Interface edits in a nanobody designed against a BLUF domain protein

The starting design is a 112-residue nanobody (VHH) modelled against a BLUF domain protein from Alphaproteobacteria. It lies along a strand of the target and a neighbouring helix, using all three complementarity-determining regions (CDRs) and part of its framework.

Target sequence: MHRFVYVSTAKQDLTAQQIADIAGACHRNNRRAGLTGMLVAHQGRFLHILEGDEAAIRRRAEKIQHDPRHGDFKVLQAREIQMRAFLDWVFVHETPAALPLFGGVKVQPLRALLPINSPLRGRDLTVRHLVRDFLASFKQLLAA

Starting binder sequence: EVQLVESGGGLVQAGGSLRLSCVASGIIISTHLMAWYRQPPGNERDWVATIYLDDIFYADSVKGRFTVSRDNAKNTLYLQMNSLEPEDTATYYCWDFRKAIWGQGTLVTVSS

Here is the predicted structure of the unmutated complex.
Amino acid sequence: MHRFVYVSTAKQDLTAQQIADIAGACHRNNRRAGLTGMLVAHQGRFLHILEGDEAAIRRRAEKIQHDPRHGDFKVLQAREIQMRAFLDWVFVHETPAALPLFGGVKVQPLRALLPINSPLRGRDLTVRHLVRDFLASFKQLLAA
Amino acid sequence: EVQLVESGGGLVQAGGSLRLSCVASGIIISTHLMAWYRQPPGNERDWVATIYLDDIFYADSVKGRFTVSRDNAKNTLYLQMNSLEPEDTATYYCWDFRKAIWGQGTLVTVSS
Repeated sequence: MHRFVYVSTAKQDLTAQQIADIAGACHRNNRRAGLTGMLVAHQGRFLHILEGDEAAIRRRAEKIQHDPRHGDFKVLQAREIQMRAFLDWVFVHETPAALPLFGGVKVQPLRALLPINSPLRGRDLTVRHLVRDFLASFKQLLAA
Repeated sequence: EVQLVESGGGLVQAGGSLRLSCVASGIIISTHLMAWYRQPPGNERDWVATIYLDDIFYADSVKGRFTVSRDNAKNTLYLQMNSLEPEDTATYYCWDFRKAIWGQGTLVTVSS
């Protein structure tokens, strides 16, 4: 069992439809491959956590790395794990109600991720710290 | 103001060794996820290694040859590169995850 964690930046401002398309494609592809985790999208930046079979993750990482909708791709973790931190794949966005998402995609608002003890950060301590650091990299997110 | 300054690059023969430094100011590197990247001439930046707390991860292409370490008293990240090959020729950058900043880079040229 493996975990792969990366961050990236959208190459341009994304519309609500484009964000929904990304979430939908990730949902379908990750479900088909037996992958769980979380995708956080905020202010044109992405944090993606993928857990599952190593071969499936390597294949997804290759496709994701060459996706023209984002760049500045950076690996934060690439390791073997004994237990999943995430039982499902969840999409997190600032205002998910404003997105044209259809049923099947599990979605949460970004505010649900903000508490330091939020269960959405998963059970693995290192992953919880990566989420903390991602959120802290935004100048005004925690000040509101 | 946060700054990362890489140094230690240069010309080296295949099989040789170099140690790169990344001096940080405005952050405490021991509490940050830091990484080394390299950009070969005419190519995109490639991941080399990541260090966070006690965890260090390497790209397959450098495992066993490259070692990351840090000196907390000097607030400096190191990349020890051994058994260098011509394909290791690149500009090497350090990167900080939390601040989302890069250093200016240091050039490593490996000749046969």

Numbering is sequential along each chain and follows no antibody scheme. Binder Y37 and T50 hydrogen-bond to the backbone of target V75, while binder L33, W47, F57, W95, F97 and W102 cover the same strand, from K74 to R79. Binder Y52 and F97 reach the target helix between H129 and F134. Binder D55, D60 and R98 form salt bridges with target R79, R58 and D133, respectively.

All structures and binding changes come from computational prediction, not measurement. Each variant is made from, and compared with, the best design so far, called the parent.

(1) I56L changes a CDR2 residue that has no steady contact with the target. Relative to the parent, it is predicted to make the interaction weaker. The variant cannot be placed reliably on the target, and the contacts do not explain why so conservative an edit matters. The starting design remains the parent.

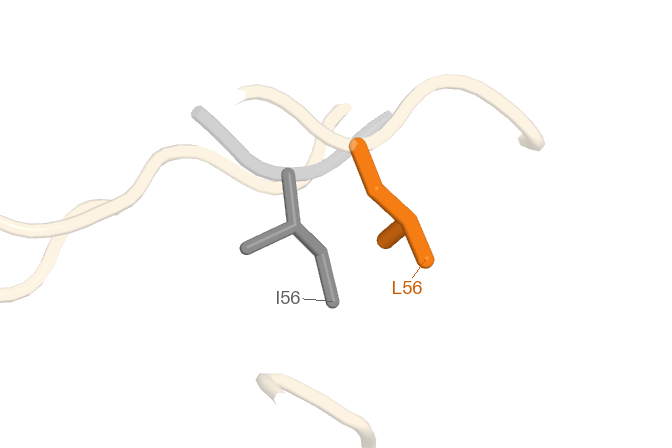
Close-up of I56L, with the old side chain gray and the new one orange; target residues are blue in the close-ups, but none is near enough to appear here. In every panel, a dashed line is a polar contact in that particular model; the text goes by what most predictions agree on, which may be fewer bonds.

(2) L33Y + F57M replaces a CDR1 leucine resting on target L76 and a CDR2 phenylalanine lying against target Q77 and R79. The pair weakens the modelled association relative to the parent. No dependable binding arrangement emerges. Tyrosine may be too bulky for the leucine's place, but the effects of the two edits cannot be separated. Neither is kept.

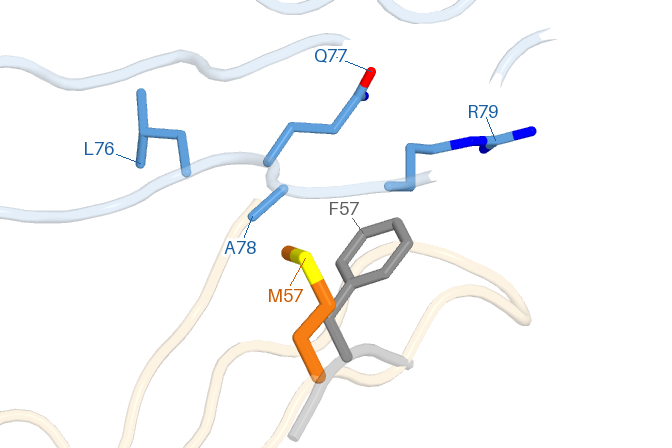
Close-up of F57M with target L76, Q77, A78 and R79.

(3) M34L + L53Y alters a CDR1 methionine with no steady target contact and a CDR2 leucine that only grazes target H129. Under these edits, predicted binding is better. Binder L34 still makes no lasting contact, Y53 lightly brushes target H129 and R132, and binder T50 now rests against target L76. A small adjustment in how the loops sit could account for the gain, which cannot be assigned to either edit alone. This variant becomes the parent.

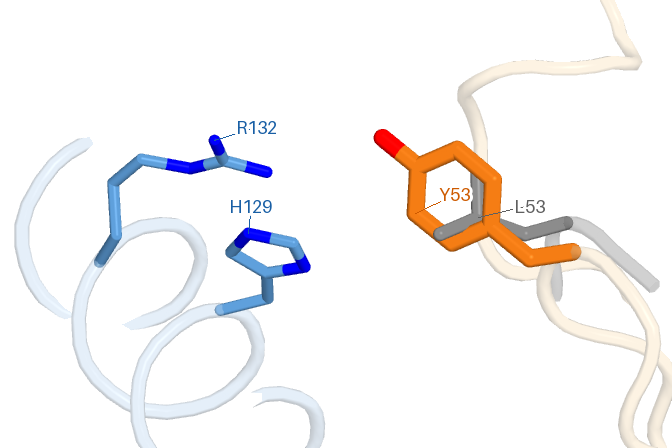
Close-up of L53Y with target H129 and R132.

(4) A100D puts an acidic side chain in CDR3, where alanine makes no consistent contact with the target. In this variant, the interaction is expected to be favoured. D100 forms a salt bridge with target K74, although it also comes near the like charge of target D72. Attraction to the lysine probably outweighs that repulsion, adding a charge pair where the binder already has W95 and W102 in contact. A100D is carried forward.

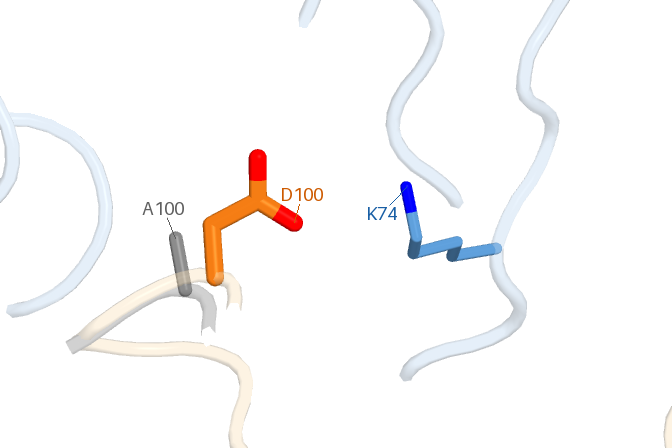
Close-up of A100D with target K74.

(5) R98K exchanges one basic CDR3 residue for another; in the current parent, the arginine only skims target S137. Predicted binding strength seems level with that of the parent. K98 makes glancing contact with target D133, A136 and S137. Both side chains are positive and loosely engaged in this comparison, which may explain why they are interchangeable. The parent keeps R98.

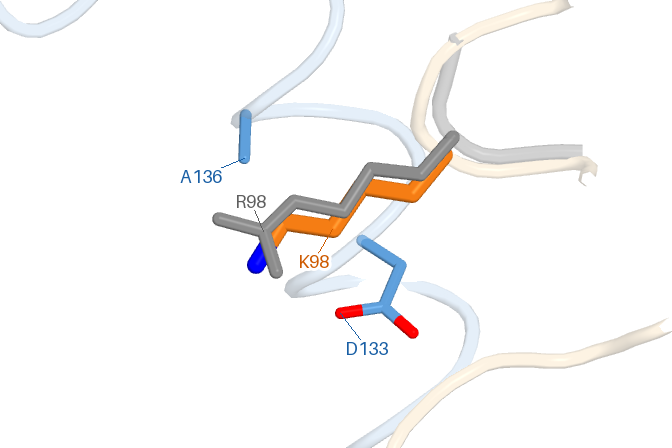
Close-up of R98K with target D133 and A136.

(6) L33W places a large aromatic ring where the binder's leucine meets target L76. Relative to the parent, it makes the computed interaction far weaker. W33 still touches L76 and also reaches target T126, L130 and D133, but binder Y52 loses its packing against L130 and its hydrogen bond to D133. The tryptophan appears to compete with Y52 for the helix, so its wider reach comes at a neighbour's expense. The edit is dropped.

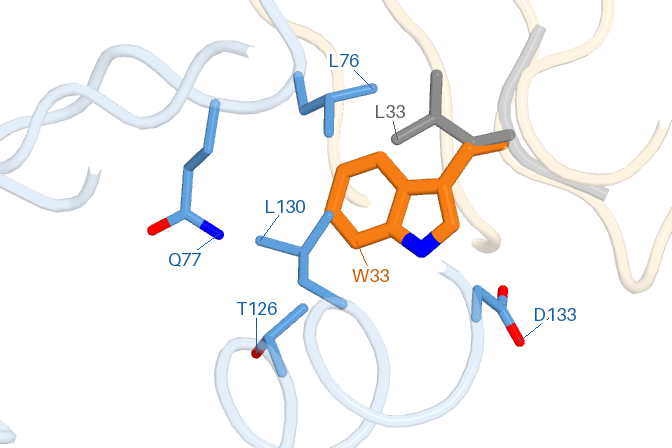
Close-up of L33W with target L76, Q77, T126, L130 and D133.

(7) W95Y + F97S changes two CDR3 aromatics: W95 lies against target K74 and L76, and F97 against target V7, L76, D133 and F134. Together the edits greatly weaken the predicted association. The binder is left without a well-defined position on the target. A smaller ring at 95 and a small polar group at 97 probably remove much of the nonpolar cover around L76, though the share of each is unresolved. The parent is unchanged.

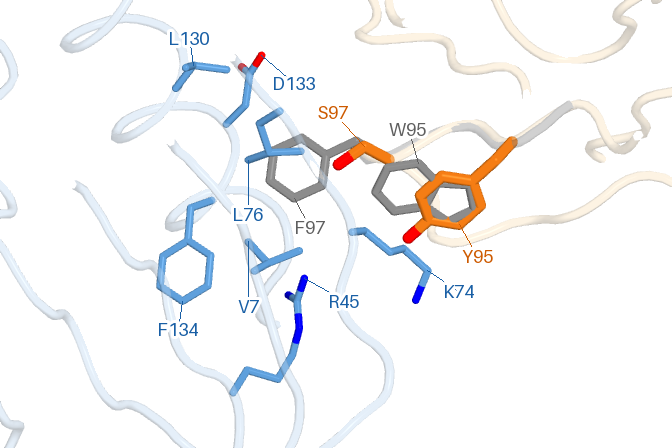
Close-up of W95Y + F97S, laid onto the parent's pose, with target V7, R45, K74, L76, L130, D133 and F134.

(8) L33M replaces the branched leucine beside target L76 with a longer, unbranched side chain. Under this edit, modelled binding is far worse. There is no trustworthy complex from which to read new contacts. Since methionine is also nonpolar, the position seems to depend on leucine's compact shape as well as its hydrophobicity. L33 stays.

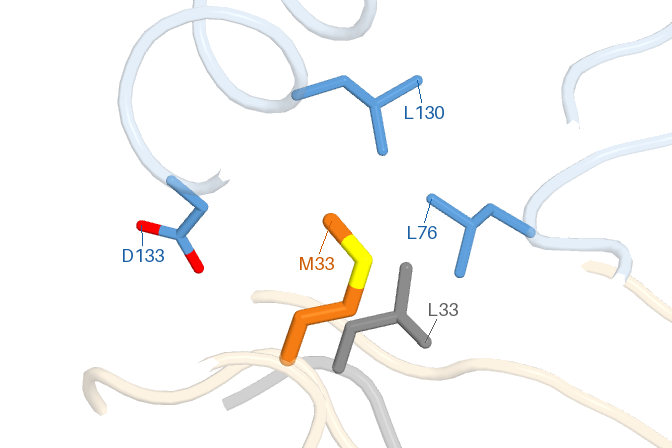
Close-up of L33M with target L76, L130 and D133.

(9) L33I + F97L edits two binder residues that share target L76, with F97 also touching target V7, D133 and F134. In this variant, the interaction is predicted to be disfavoured. I33 leaves L76 for target L130 and D133, hydrogen-bonding to the latter through its backbone, while L97 keeps the phenylalanine's partners except F134. Binder T50 switches its hydrogen bond from the backbone of target V75 to that of L76, and binder Y52 loses its bond to D133. Binder D55 and R98 gain contact with target T126 and A136, respectively. The interface seems to settle into a poorer fit, for which either edit could be responsible. Both are discarded.

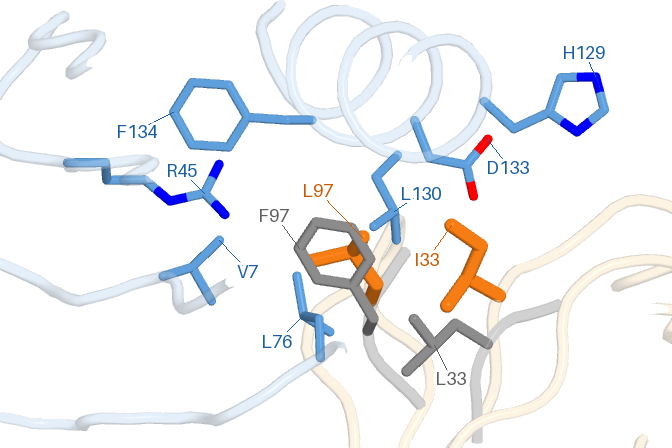
Close-up of L33I + F97L with target V7, R45, L76, H129, L130, D133 and F134.

(10) W95E substitutes glutamate for the tryptophan that covers target K74 and L76. Computed binding strength is far lower than for the parent. The variant's placement is too uncertain to assign contacts. Glutamate could in principle pair with K74, but it apparently cannot replace a broad ring lying against the leucine and the hydrocarbon part of the lysine. W95 is retained.

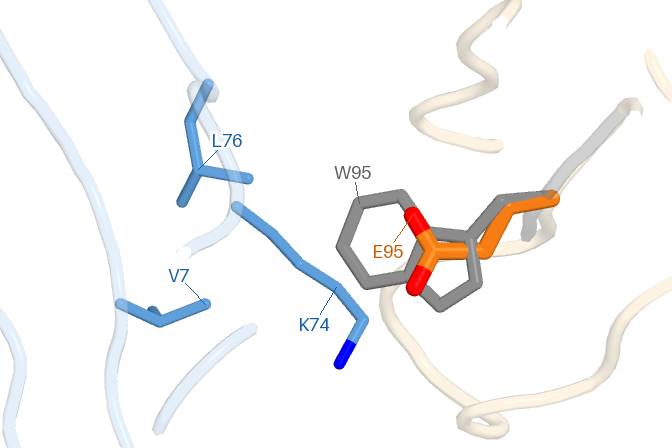
Close-up of W95E, laid onto the parent's pose, with target V7, K74 and L76.

(11) L33H introduces a polar ring at the binder's contact with target L76. Relative to the parent, it is expected to make the interaction much weaker. No reliable bound arrangement is found. Histidine differs from leucine in both shape and polarity, and together with the tryptophan and methionine results this suggests a site closely fitted to leucine. The edit is not kept.

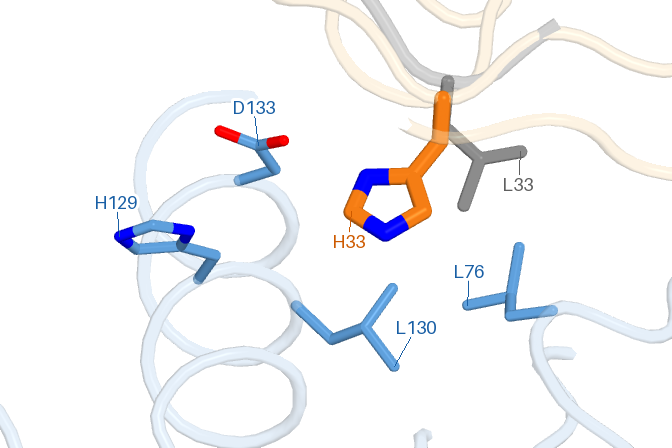
Close-up of L33H with target L76, H129, L130 and D133.

(12) F97V shortens the CDR3 side chain that touches target V7, L76, D133 and F134. It sharply weakens the modelled association compared with the parent. The binder no longer has a clear docking position. Valine is nonpolar but probably too short to span the strand and helix residues as phenylalanine does. This single edit shows that position 97 matters to the prediction in its own right, and F97 stays.

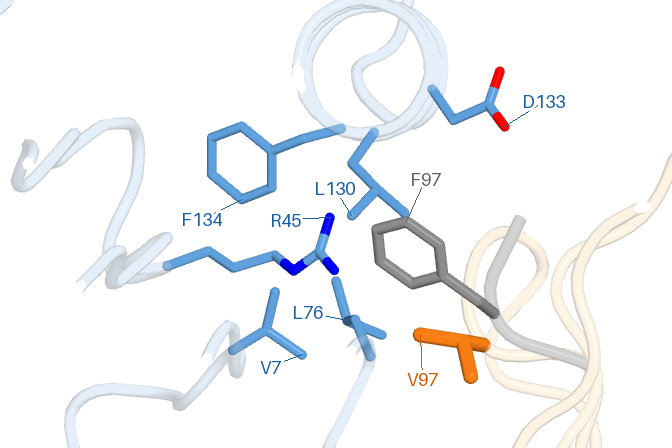
Close-up of F97V, laid onto the parent's pose, with target V7, R45, L76, L130, D133 and F134.

(13) L33P + Y52M changes the leucine on target L76 and a CDR2 tyrosine on the target helix. In the parent, Y52 lies against T126, H129 and L130 and hydrogen-bonds to R132, D133 and the backbone of H129. Under these edits, predicted binding is worse. P33 touches target D133 instead of L76, and M52 keeps T126 and L130 but none of the tyrosine's hydrogen bonds. Binder Y53 gains a hydrogen bond to D133, binder F57 reaches T126, and the bond from binder T50 again moves from the backbone of target V75 to L76. The new contacts seem not to repay those lost, although neither edit is tested alone. The parent stands.

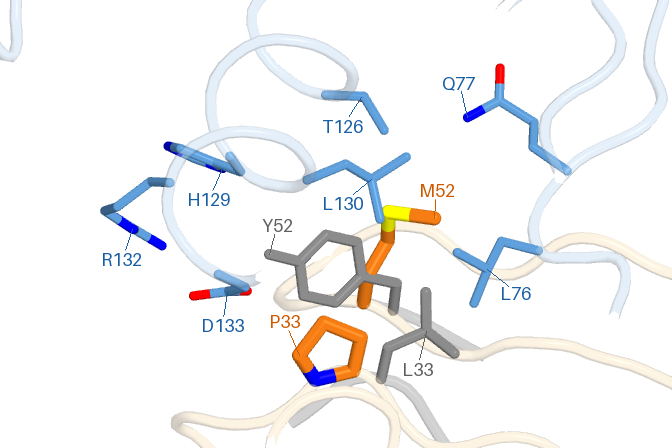
Close-up of L33P + Y52M with target L76, Q77, T126, H129, L130, R132 and D133.

(14) F57S puts a small polar residue in place of the CDR2 ring that lies against target Q77 and R79. In this variant, the interaction is expected to be strongly favoured. S57 sits against target Q77 and A78 and hydrogen-bonds to the A78 backbone. Binder D55 gains a hydrogen bond to Q77 and contact with target T126, while binder Y37 loses its packing against target K74. Serine probably lets CDR2 settle closer to the strand, whose exposed backbone offers a hydrogen bond that a phenyl ring cannot use. This variant becomes the parent.

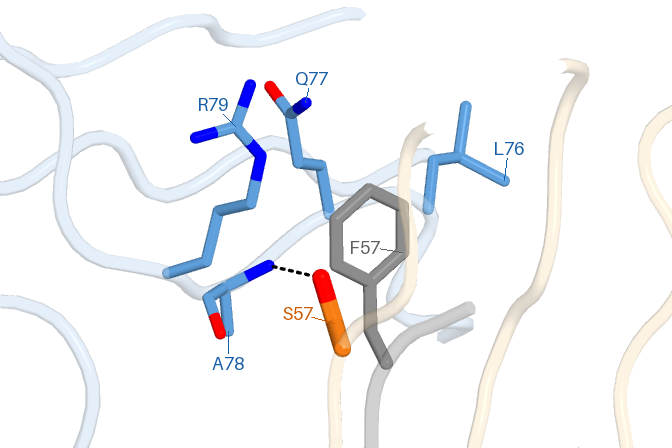
Close-up of F57S with target L76, Q77, A78 and R79.

(15) T50K replaces the CDR2 threonine that hydrogen-bonds to the backbone of target V75 and rests on target L76. Predicted binding strength is far below that of the parent. The complex is too poorly defined to describe. A long, charged lysine is probably hard to accommodate where a short hydroxyl-bearing side chain meets the strand. T50 is retained.

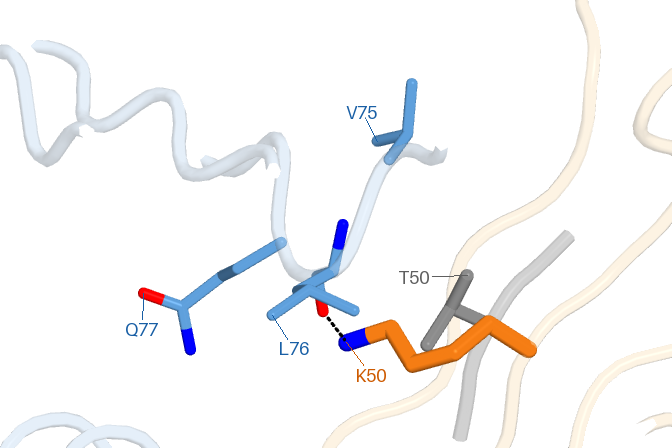
Close-up of T50K with target V75, L76 and Q77.

(16) I56Y enlarges a CDR2 residue that now just brushes target R79. Relative to the parent, it makes the predicted interaction neither stronger nor weaker. Y56 has the same marginal contact with R79, so the ring seems to add little to the interface. The contacts do not explain why tyrosine is tolerated here when leucine, in an earlier parent, is not. The parent keeps I56.

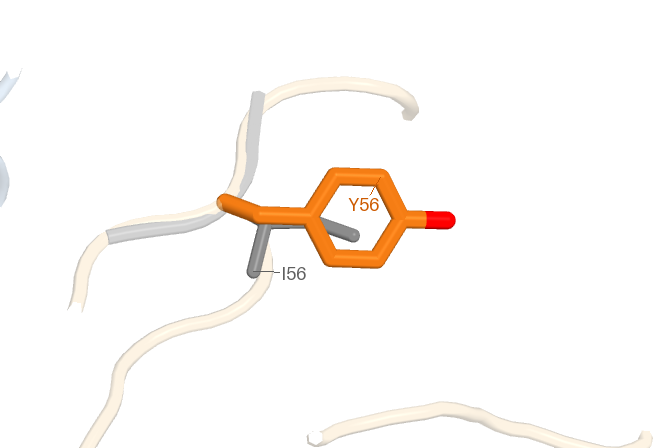
Close-up of I56Y, with no target residue near enough to be drawn.

The best design overall is variant 14, which carries M34L + L53Y + F57S + A100D. It is predicted to bind far better than the starting design, and its interface is modelled with confidence.

Final binder sequence: EVQLVESGGGLVQAGGSLRLSCVASGIIISTHLLAWYRQPPGNERDWVATIYYDDISYADSVKGRFTVSRDNAKNTLYLQMNSLEPEDTATYYCWDFRKDIWGQGTLVTVSS

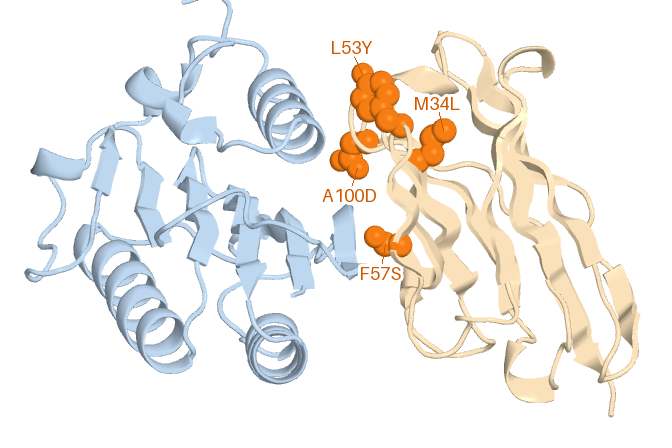
The whole final complex, with the target pale blue, the binder pale orange and the side chains changed by M34L + L53Y + F57S + A100D as orange spheres.

The predictions favour a binder that surrounds target L76 with closely fitted nonpolar side chains: leucine at 33, tryptophan at 95 and phenylalanine at 97, the last also reaching target V7 and F134. Along the same strand they favour hydroxyl-bearing residues that hydrogen-bond to the backbone, with binder Y37 and T50 at target V75 and a small serine at 57 meeting target A78. Binder Y52 holds the target helix through packing and hydrogen bonds, though it is edited only as part of a pair.

Around this centre, the favoured design matches charges: binder D55, D60 and D100 pair with target R79, R58 and K74, and binder R98 with target D133. L34 and Y53 are supported only in combination, while lysine at 98 and tyrosine at 56 are tolerated without gain. The predictions argue against replacing binder L33, even with another nonpolar residue, against shrinking the aromatics at 95 and 97, and against lysine at 50, glutamate at 95, leucine at 56 or the original bulky phenylalanine at 57.